The target was a bacterial YCII-related domain-containing protein, possibly a single domain of it. The binding site spanned a helix, an adjoining loop and nearby strands, mixing hydrophobic side chains with many acidic ones. The binder was an antibody Fv. All structures and outcomes here were model predictions, and none was checked by experiment.

Target sequence: MPNYLLAYHGGGEPESEEAQAAVMLAWNEWLEATGEAMLDLGSPVGATMTVGSDGAVGPAPADPVSGYSIIEADDMDAALEIAKGCPVLADGGSVEVSELVDMEFDDEDDDDDEDEDEDD

Starting design: VH: QVQLKQSDAELVKPGASVKISCKASGYSSTNTPMHWVKQKPEQGLDWIGYILPAMGITKYNEKFKDKVTLTADKSSSTASMHLNSLTSEDSAVYFCKRRDKYGEYWGQGTTLTVSS VL: DILMTQSHKFMSTSVGDRVSITCKASQDVSNKLAWYQQKPGRSPKVLIYSASSRHTGVPDRFTGSGSGTDFTLTISNVQSEDLTDYFCQQYYSLPYTFGVGTKLELK

The two are predicted to dock like this:
């Protein structure tokens, strides 16, 4: 099943304890609705800098990532339906949904170790 | 590779309380729910609930909400399950489990025996 | 709560055979169903998620099928290490629920 990066842009910071509680409730409800499809709820992003192709360090781009999550979904349409519920949208932000491409490696199933196999 | 290591087997008396811990080792994201599951012999598994350590969010199966309290310590990568007012019906193997983009991971299980 | 029913508690088979283990949900769970294998004294291992997707590292002889309420785990070319317990689990809605399991035994 494909994985999708949800890259958040924009969104506000809560200005009161009531607003913060409402944001937490919205994220909790979205997490419950997303269920097992949520593979990593992610993290908010702080300071951003850019390293150019020449190695030069510059400022953040004009609309930097503000946070991320990783989900799984059957296809892009299903991923977009999950993303439409994200609380960042209610704060005036947006969700950039990108399919994560599996990199194929020659490591098929030499999991004959004594350990339990979850995923290698 | 990520591993979940649970605390050792417990033998306790009825009426007591116990804390079962689950520590993540290796690299793993802490921003995924840690689930807890109960398994009694020759009975299926019961989903107990989860905790999302980064935000302190918990959800309980109603049948366990008065029995179980879930906590997490992000700094030590340890989730804990507290069971109170133990009876023989609480004798089981308890598992912690979580899932991320790399796979699904289960602790080795903690056997709880409640005996007078 | 969604009841998950595995109609056979025990099934007998031989190495090299093909066996199908069934699981029925009391209501529609879409494709939000996982199959687990559990060996004695060990924790469960996920084989199939999303009804038909093999988890990484799971041999091709394990195949999941079905959607909605009726689900099947098929093991082709049964190996001696496959003679153990299998559970289905729905993760469509809370509380998540499991079947009581099917034990696959040597005929």
């Amino acid at each position: 099943m494909p994985n999708y990066l949800l890259a958040y842009h924009g969104g506000g910071e809560p200005e009161s304890e009531e607003a913060q509680a409402a944001v937490m409730l919205a994220w909790n409800e979205w997490l419950e609705a997303t269920g097992e499809a949520m593979l990593d709820l992610g993290s908010p992003v702080g300071a951003t800098m850019t390293v150019g192709s020449d190695g030069a360090v510059g400022p953040a781009p004009a609309d930097p990532v503000s946070g991320y999550s990783i989900i799984e979904a059957d296809d892009m349409d299903a991923a977009l339906e999950i993303a439409k519920g994200c609380p960042v949208l209610a704060d005036g932000g947006s969700v950039e949904v990108s399919e994560l491409v599996d990199m194929e490696f020659d490591d098929e199933d030499d999991d004959d170790d004594e350990d339990e196999d979850e995923d290698d | 590779q990520v591993q979940l290591k649970q605390s050792d087997a417990e033998l306790v008396k009825p009426g007591a309380s116990v804390k079962i811990s689950c520590k993540a080792s290796g690299y793993s994201s802490t921003n995924t729910p840690m689930h807890w599951v109960k398994q009694k012999p020759e009975q299926g598994l019961d989903w107990i609930g989860y905790i999302l350590p980064a935000m302190g969010i918990t959800k309980y199966n109603e049948k366990f909400k008065d029995k179980v309290t879930l906590t997490a310590d992000k700094s030590s990568s340890t989730a804990s399950m507290h069971l109170n007012s133990l009876t023989s019906e609480d004798s089981a193997v308890y598992f912690c489990k979580r899932r991320d983009k790399y796979g699904e991971y289960w602790g080795q299980g903690t056997t709880l025996t409640v005996s007078s | 709560d969604i009841l998950m029913t595995q109609s056979h508690k025990f099934m007998s088979t031989s190495v090299g055979d093909r066996v199908s283990i069934t699981c029925k949900a009391s209501q529609d769970v879409s494709n939000k169903l996982a199959w687990y294998q559990q060996k004695p004294g060990r924790s469960p291992k996920v084989l199939i998620y999303s009804a038909s997707s093999r988890h990484t590292g799971v041999p091709d002889r394990f195949t999941g099928s079905g959607s909605g309420t009726d689900f099947t785990l098929t093991i082709s070319n049964v190996q001696s290490e496959d003679l153990t317990d299998y559970f289905c689990q729905q993760y469509y809605s809370l509380p998540y629920t499991f079947g009581v399991g099917t034990k696959l035994e040597l005929k």

Binder residues carry the prefix H: (heavy chain) or L: (light chain), and target residues have none. Numbering runs sequentially along each chain, not by an antibody scheme.

In the starting model, CDR-H2 lay against the target helix at Met24, Asn28, Leu31 and Glu32. CDR-H1 met the loop around Leu39 and Leu41, while CDR-H3 reached Leu39, Ile70 and Glu72. The light chain touched Met1, Glu32, Glu36 and Asp74.

## Candidate 1: L:Leu94

The first mutation was L:leucine 94 to methionine, in CDR-L3, where the leucine packed against Glu32 of the helix.

The candidate was about level with the starting design by the score and was not kept. The pose shifted, and the methionine only grazed Glu32 and Gly35. A longer, more flexible hydrophobic side chain apparently had little to add beside this acidic residue.

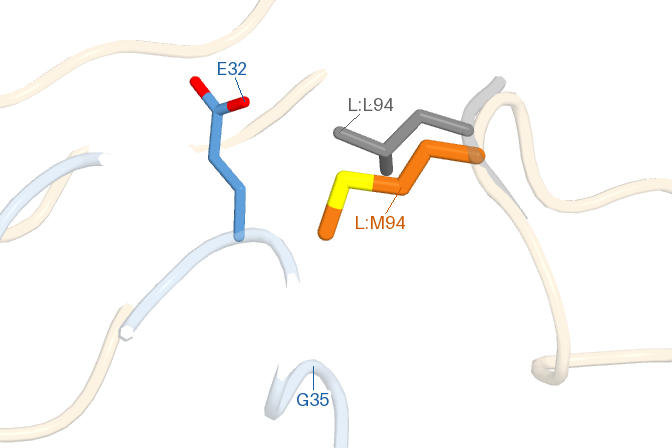
L:leucine 94 to methionine beside Glu32 and Gly35, with the old side chain gray, the new one orange and target residues blue. In every panel, a dashed line is a polar contact in that particular model; the text goes by what most predictions agree on, which may be fewer bonds.

## Candidate 2: H:Ser29

In CDR-H1, H:serine 29 was changed to leucine. The serine had no consistent contact with the target.

This mutation was predicted to impair binding and was dropped. The complex could not be modelled with confidence, so contacts offered no explanation. A bulkier residue may have disturbed the shape of the loop.

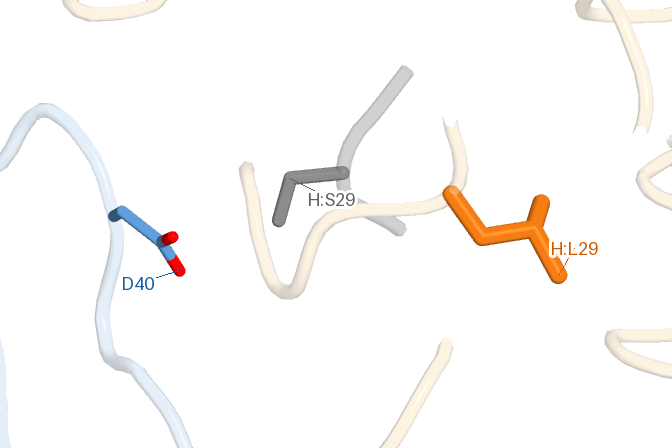
H:serine 29 to leucine, shown with target Asp40.

## Candidate 3: H:Asn31

Next came H:asparagine 31 to tyrosine, also in CDR-H1. The asparagine packed on Leu41, shared a backbone-to-backbone hydrogen bond with it, and hydrogen-bonded to the backbone of Gly42.

By the score, the result was far inferior to the starting design, which remained the best design so far. No reliable pose emerged. With the two backbones so close, there was probably too little room for a tyrosine ring.

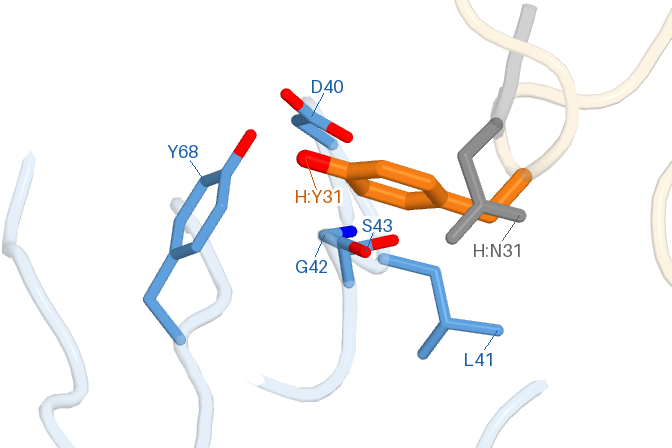
H:asparagine 31 to tyrosine, laid onto the earlier design's pose, with target Asp40, Leu41, Gly42, Ser43 and Tyr68.

## Candidate 4: H:Pro33

This candidate changed H:proline 33 to phenylalanine, at a CDR-H1 position that had made no lasting contact with the target.

It was predicted to improve binding and became the best design so far. The new ring packed against Leu31 and Met38, and in the shifted pose H:Met55 also reached Leu41. The phenylalanine likely helped by covering a hydrophobic patch between the target's helix and loop that the short proline had left unused.

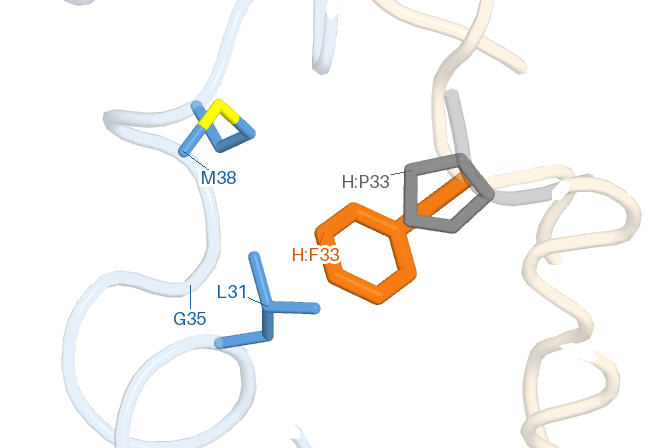
H:proline 33 to phenylalanine, with target Leu31, Gly35 and Met38.

## Candidate 5: H:Arg99

With H:Phe33 in place, H:arginine 99 was mutated to asparagine. This CDR-H3 arginine formed a salt bridge with Glu72 and a hydrogen bond to the backbone of Glu36.

Predicted binding was greatly impaired, and the arginine stayed. The variant had no dependable pose. Asparagine is short and neutral, so it presumably could neither span the distance to both partners nor balance the charge of Glu72.

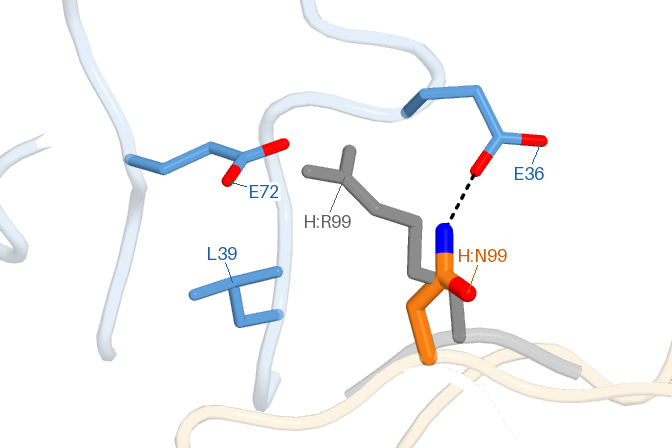
H:arginine 99 to asparagine, with target Glu36, Leu39 and Glu72.

## Candidate 6: H:Thr32 and H:Tyr50

Two mutations came together: H:threonine 32 to arginine in CDR-H1 and H:tyrosine 50 to asparagine in CDR-H2. The threonine lightly touched Met38 and Leu39, and the tyrosine brushed Glu32.

The pair was inferior to the best design so far by the score, and neither was kept. H:Arg32 packed on Asp40, formed a salt bridge with it and hydrogen-bonded to the Leu39 backbone, while H:Asn50 made no regular contact. The pose moved, however, and H:Thr30 and H:Asn31 lost contacts with Asp40, as did H:Lys101 with Ile70. The new salt bridge may have come at the expense of the existing fit, though losing the tyrosine could also have been responsible.

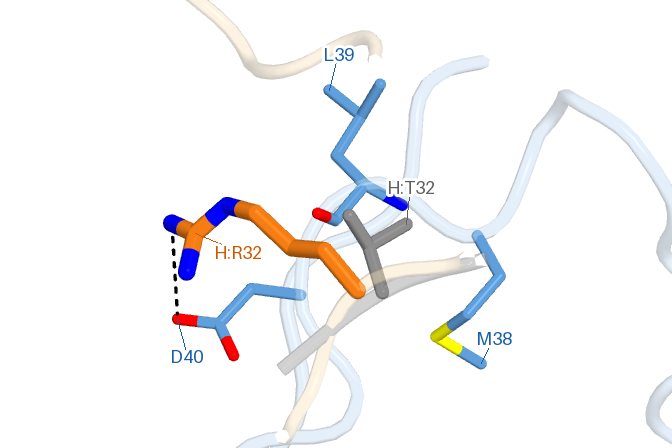
H:threonine 32 to arginine, with target Met38, Leu39 and Asp40.

## Candidate 7: H:Asn31

Here H:asparagine 31 became histidine. In the best design so far, the asparagine made hydrogen bonds involving the main chain with Asp40, Leu41 and Gly42.

The model predicted impaired binding, and the mutation was set aside. Histidine kept the bonds to Leu41 and Gly42 and packed on both residues, but the bond to Asp40 disappeared, along with the packing of H:Thr30 on it. As with tyrosine, a ring seemed a poor fit here, perhaps because it pushed CDR-H1 away from Asp40.

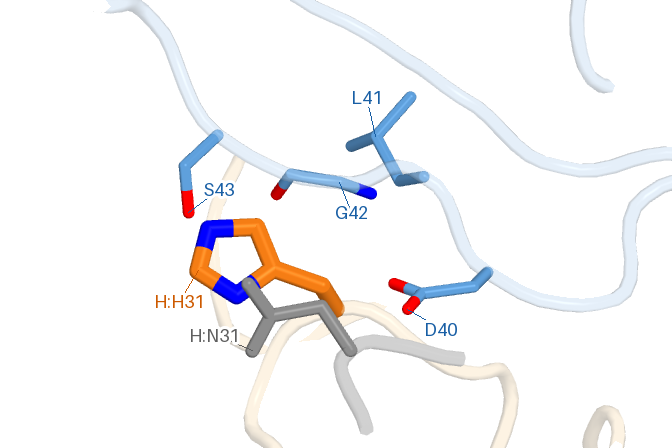
H:asparagine 31 to histidine, with target Asp40, Leu41, Gly42 and Ser43.

## Candidate 8: H:Thr32 and H:Asp100

This candidate combined H:threonine 32 to lysine with H:aspartate 100 to tyrosine in CDR-H3. Both original residues made slight contact with Leu39, and the threonine also with Met38.

It proved far inferior by the score and was discarded. Its pose was too uncertain to interpret. Two larger side chains may have crowded the space around Leu39, but their effects could not be separated.

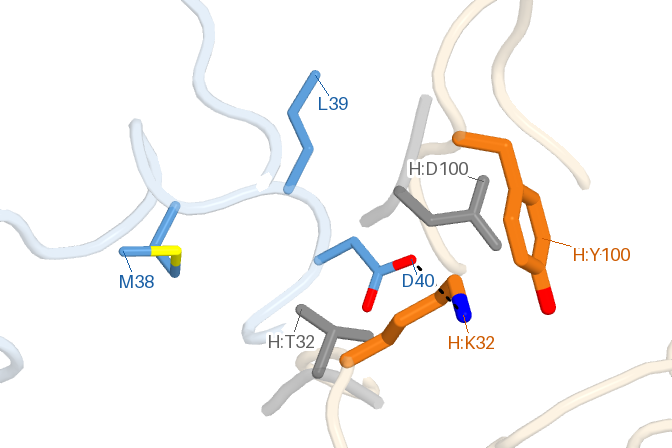
H:threonine 32 to lysine and H:aspartate 100 to tyrosine, with target Met38, Leu39 and Asp40.

## Candidate 9: H:Phe33 and L:Asn31

The mutations were H:phenylalanine 33 to proline, restoring the starting residue, and L:asparagine 31 to arginine in CDR-L1. The phenylalanine lay against Leu31 and Met38, and the asparagine hydrogen-bonded to Asp74.

Together they were predicted to impair binding severely, and both were rejected. No trustworthy pose was obtained. Candidate 4 suggested that removing the ring explained part of the loss. The arginine might have paired with Asp74, but its own effect remained unknown.

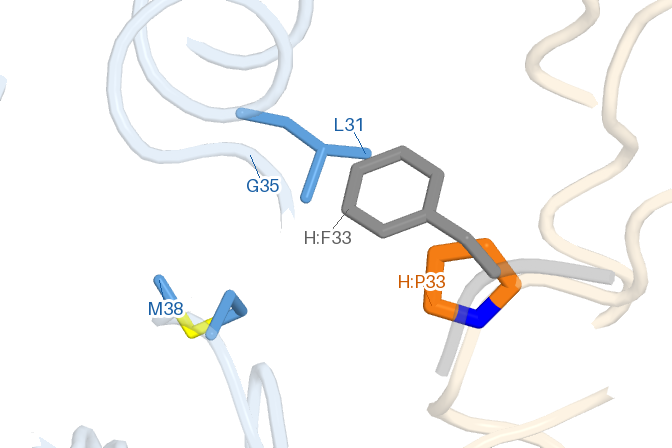
H:phenylalanine 33 to proline, with target Leu31, Gly35 and Met38.

## Candidate 10: H:Asn31 and H:Asp100

H:asparagine 31 to threonine was paired with H:aspartate 100 to isoleucine. The asparagine was hydrogen-bonded along the target loop from Asp40 to Gly42, while the aspartate only skimmed Leu39.

This candidate was superior by the score, and both mutations entered the best design so far. H:Thr31 hydrogen-bonded to Asp40, retained the backbone pairing with Leu41 and packed on it, though the Gly42 bond was gone. H:Tyr27 gained packing and a hydrogen bond with Asp40, while H:Thr30 lost its packing there. H:Ile100 still made only slight contact with Leu39. A compact polar residue plausibly suited H:31 better than the rings had, and removing a negative charge near an acidic target may also have helped. Neither mutation was tried alone.

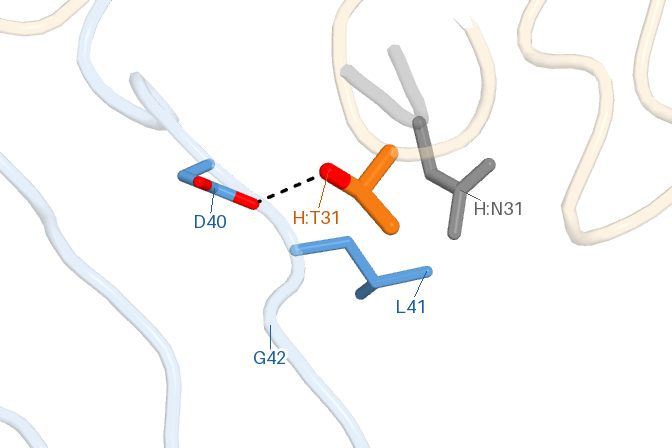
H:asparagine 31 to threonine, with target Asp40, Leu41 and Gly42.

## Candidate 11: H:Tyr27 and H:Arg99

Next were H:tyrosine 27 to histidine and H:arginine 99 to histidine. The tyrosine packed on Asp40 and hydrogen-bonded to it. The arginine now lay against Leu39 while keeping its salt bridge to Glu72.

A large impairment of binding was predicted, so the best design so far was unchanged. The model did not settle on a pose. Histidine is shorter than either residue and mostly uncharged at neutral pH, so both acidic partners may have been lost. This agreed with candidate 5, although the H:27 mutation could have contributed.

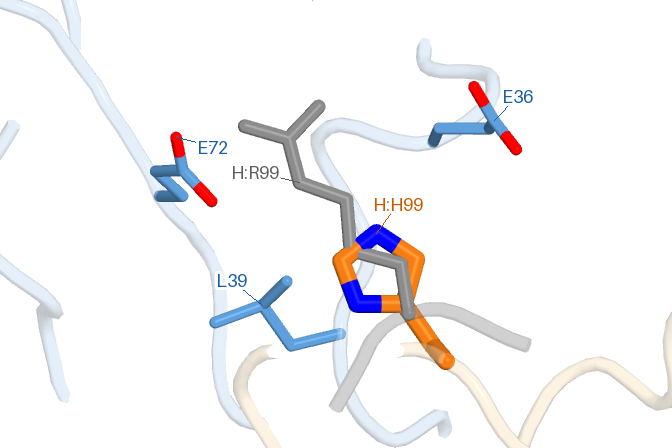
H:arginine 99 to histidine, with target Glu36, Leu39 and Glu72.

## Candidate 12: H:Lys101 and L:Tyr91

H:lysine 101 to proline, in CDR-H3, was combined with L:tyrosine 91 to phenylalanine, in CDR-L3. By this stage the lysine made only glancing contact with Asn3, Leu39 and Ile70. The tyrosine packed on Glu36.

The combination was predicted to improve binding and was carried forward as the best design so far. H:Pro101 packed on Leu39 and Ile70, and L:Phe91 maintained the contact with Glu36. As the pose shifted, H:Arg99 regained its bond to the Glu36 backbone, and H:Tyr102 packed on Asn3 and hydrogen-bonded to the Leu100 backbone. L:Tyr49 lost its packing on Met1, and L:Leu94 its packing on Glu32. Proline may have matched the hydrophobic surface better than lysine and stiffened CDR-H3, but its share of the gain was not isolated.

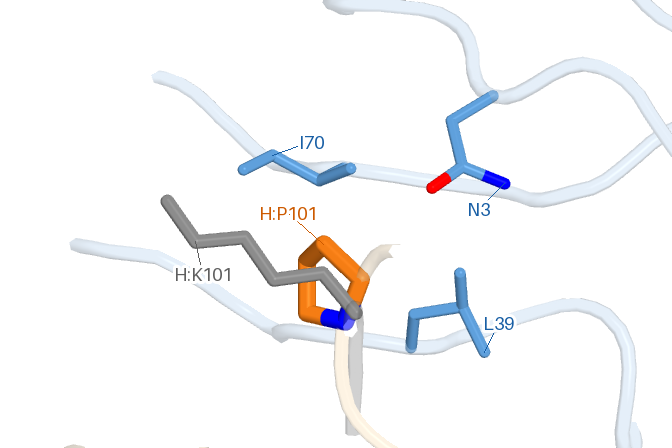
H:lysine 101 to proline, with target Asn3, Leu39 and Ile70.

## Candidate 13: H:Lys97 and L:Ser50

This candidate carried H:lysine 97 to arginine, at the base of CDR-H3, and L:serine 50 to tyrosine, in CDR-L2. The lysine had no persistent target contact, and the serine rested against Met1.

The score placed it as superior, making it the best design so far with both mutations. H:Arg97 formed a salt bridge with Glu36. L:Tyr50 packed on Met1 and Glu72 and hydrogen-bonded to the latter. The pose moved again, restoring the L:Leu94 contact with Glu32 but removing the H:His35 bond to Glu36 and the packing of H:Thr32 on Asp40 and H:Met55 on Leu31. Each new side chain reached a carboxylate that its predecessor had missed, so either or both could have accounted for the gain.

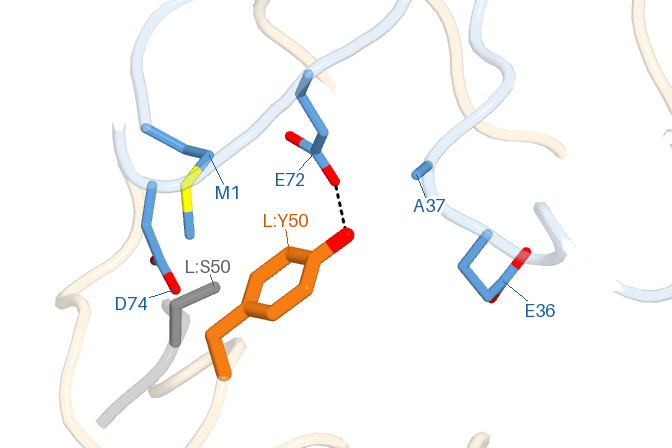
L:serine 50 to tyrosine, with target Met1, Glu36, Ala37, Glu72 and Asp74.

## Candidate 14: H:Thr32 and H:Pro101

H:threonine 32 to tyrosine was tried with H:proline 101 to tyrosine. The threonine sat at the edge of contact with Leu39 and Asp40, and the proline packed on Leu39 and Ile70.

The candidate was far inferior by the score and was not retained. H:Tyr32 packed on Leu39 and Asp40 and hydrogen-bonded to Asp40, while H:Tyr101 packed only on Ile70. In the altered pose H:Thr31 gained packing on Leu41, but H:Tyr27 lost both contacts with Asp40 and H:Arg99 came off Leu39. The large rings seemed to displace established contacts. All three candidates that enlarged H:32 had fared worse, though each carried a second mutation.

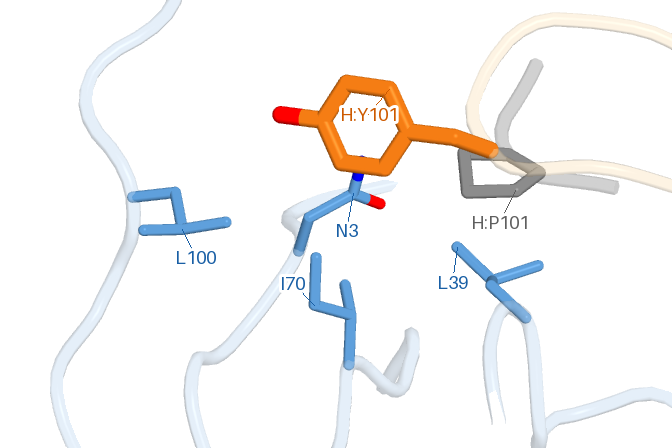
H:proline 101 to tyrosine, with target Asn3, Leu39, Ile70 and Leu100.

## Candidate 15: H:Phe33 and H:Tyr102

The mutations here were H:phenylalanine 33 to glycine and H:tyrosine 102 to arginine. The phenylalanine covered Leu31 and Met38, and the CDR-H3 tyrosine packed on Asn3 and Asp102.

Binding was predicted to be strongly impaired, and neither mutation was adopted. The complex could not be placed reliably. Glycine would have left the hydrophobic patch uncovered, consistent with candidates 4 and 9. Any attraction between the arginine and Asp102 did not rescue the pair.

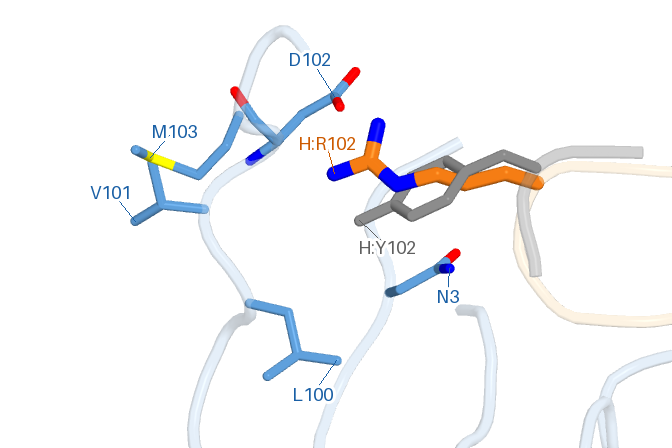
H:tyrosine 102 to arginine, laid onto the earlier design's pose, with target Asn3, Leu100, Val101, Asp102 and Met103.

## The resulting design

Candidate 13 was the best overall. It was far superior to the starting design by the score, and its interface was predicted with confidence. Its new residues were H:Thr31, H:Phe33, H:Arg97, H:Ile100, H:Pro101, L:Tyr50 and L:Phe91.

Final design: VH: QVQLKQSDAELVKPGASVKISCKASGYSSTTTFMHWVKQKPEQGLDWIGYILPAMGITKYNEKFKDKVTLTADKSSSTASMHLNSLTSEDSAVYFCRRRIPYGEYWGQGTTLTVSS VL: DILMTQSHKFMSTSVGDRVSITCKASQDVSNKLAWYQQKPGRSPKVLIYYASSRHTGVPDRFTGSGSGTDFTLTISNVQSEDLTDYFCQQFYSLPYTFGVGTKLELK

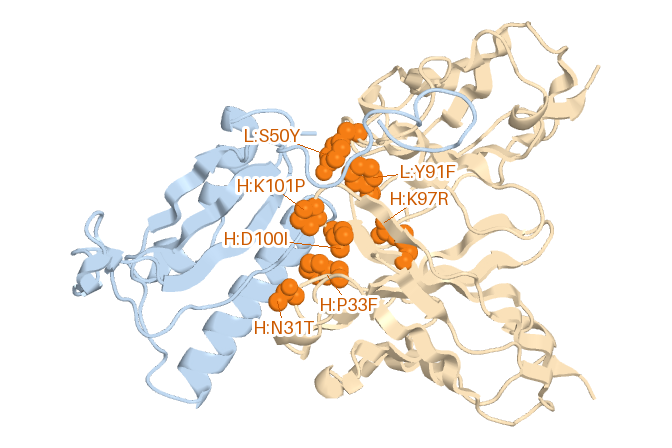
The whole final complex, with the target pale blue, the binder pale orange and side chains that differ from the start as orange spheres.

## What the predictions favored

The predictions favored covering the target's hydrophobic patches with side chains of matching size. The clearest case was an aromatic ring at H:33 against Leu31 and Met38, the only gain traced to a single mutation. The best design also placed a compact proline at H:101 on Leu39 and Ile70, while H:Leu52 and H:Met55 covered Leu41, with the methionine extending to Met24 and Trp27.

The acidic residues were met by long basic side chains or hydrogen-bond donors. H:Arg99, whose replacement alone was very costly, paired with Glu72, as did L:Tyr50. H:Arg97 engaged Glu36, H:Lys59 engaged Glu32, H:Tyr27 and H:Thr31 shared Asp40, and L:Asn31 bonded to Asp74. At H:31, a small polar residue that preserved the backbone pairing with Leu41 was preferred.

The predictions argued against rings at H:31, leucine at H:29, and shortening H:Phe33 or H:Arg99. Less certainly, since those mutations came in pairs, they argued against bulky residues at H:32 and tyrosine at H:100 or H:101. Adding positive charge was not enough by itself, even on this acidic target, and new contacts tended to help only when most of the surrounding fit survived.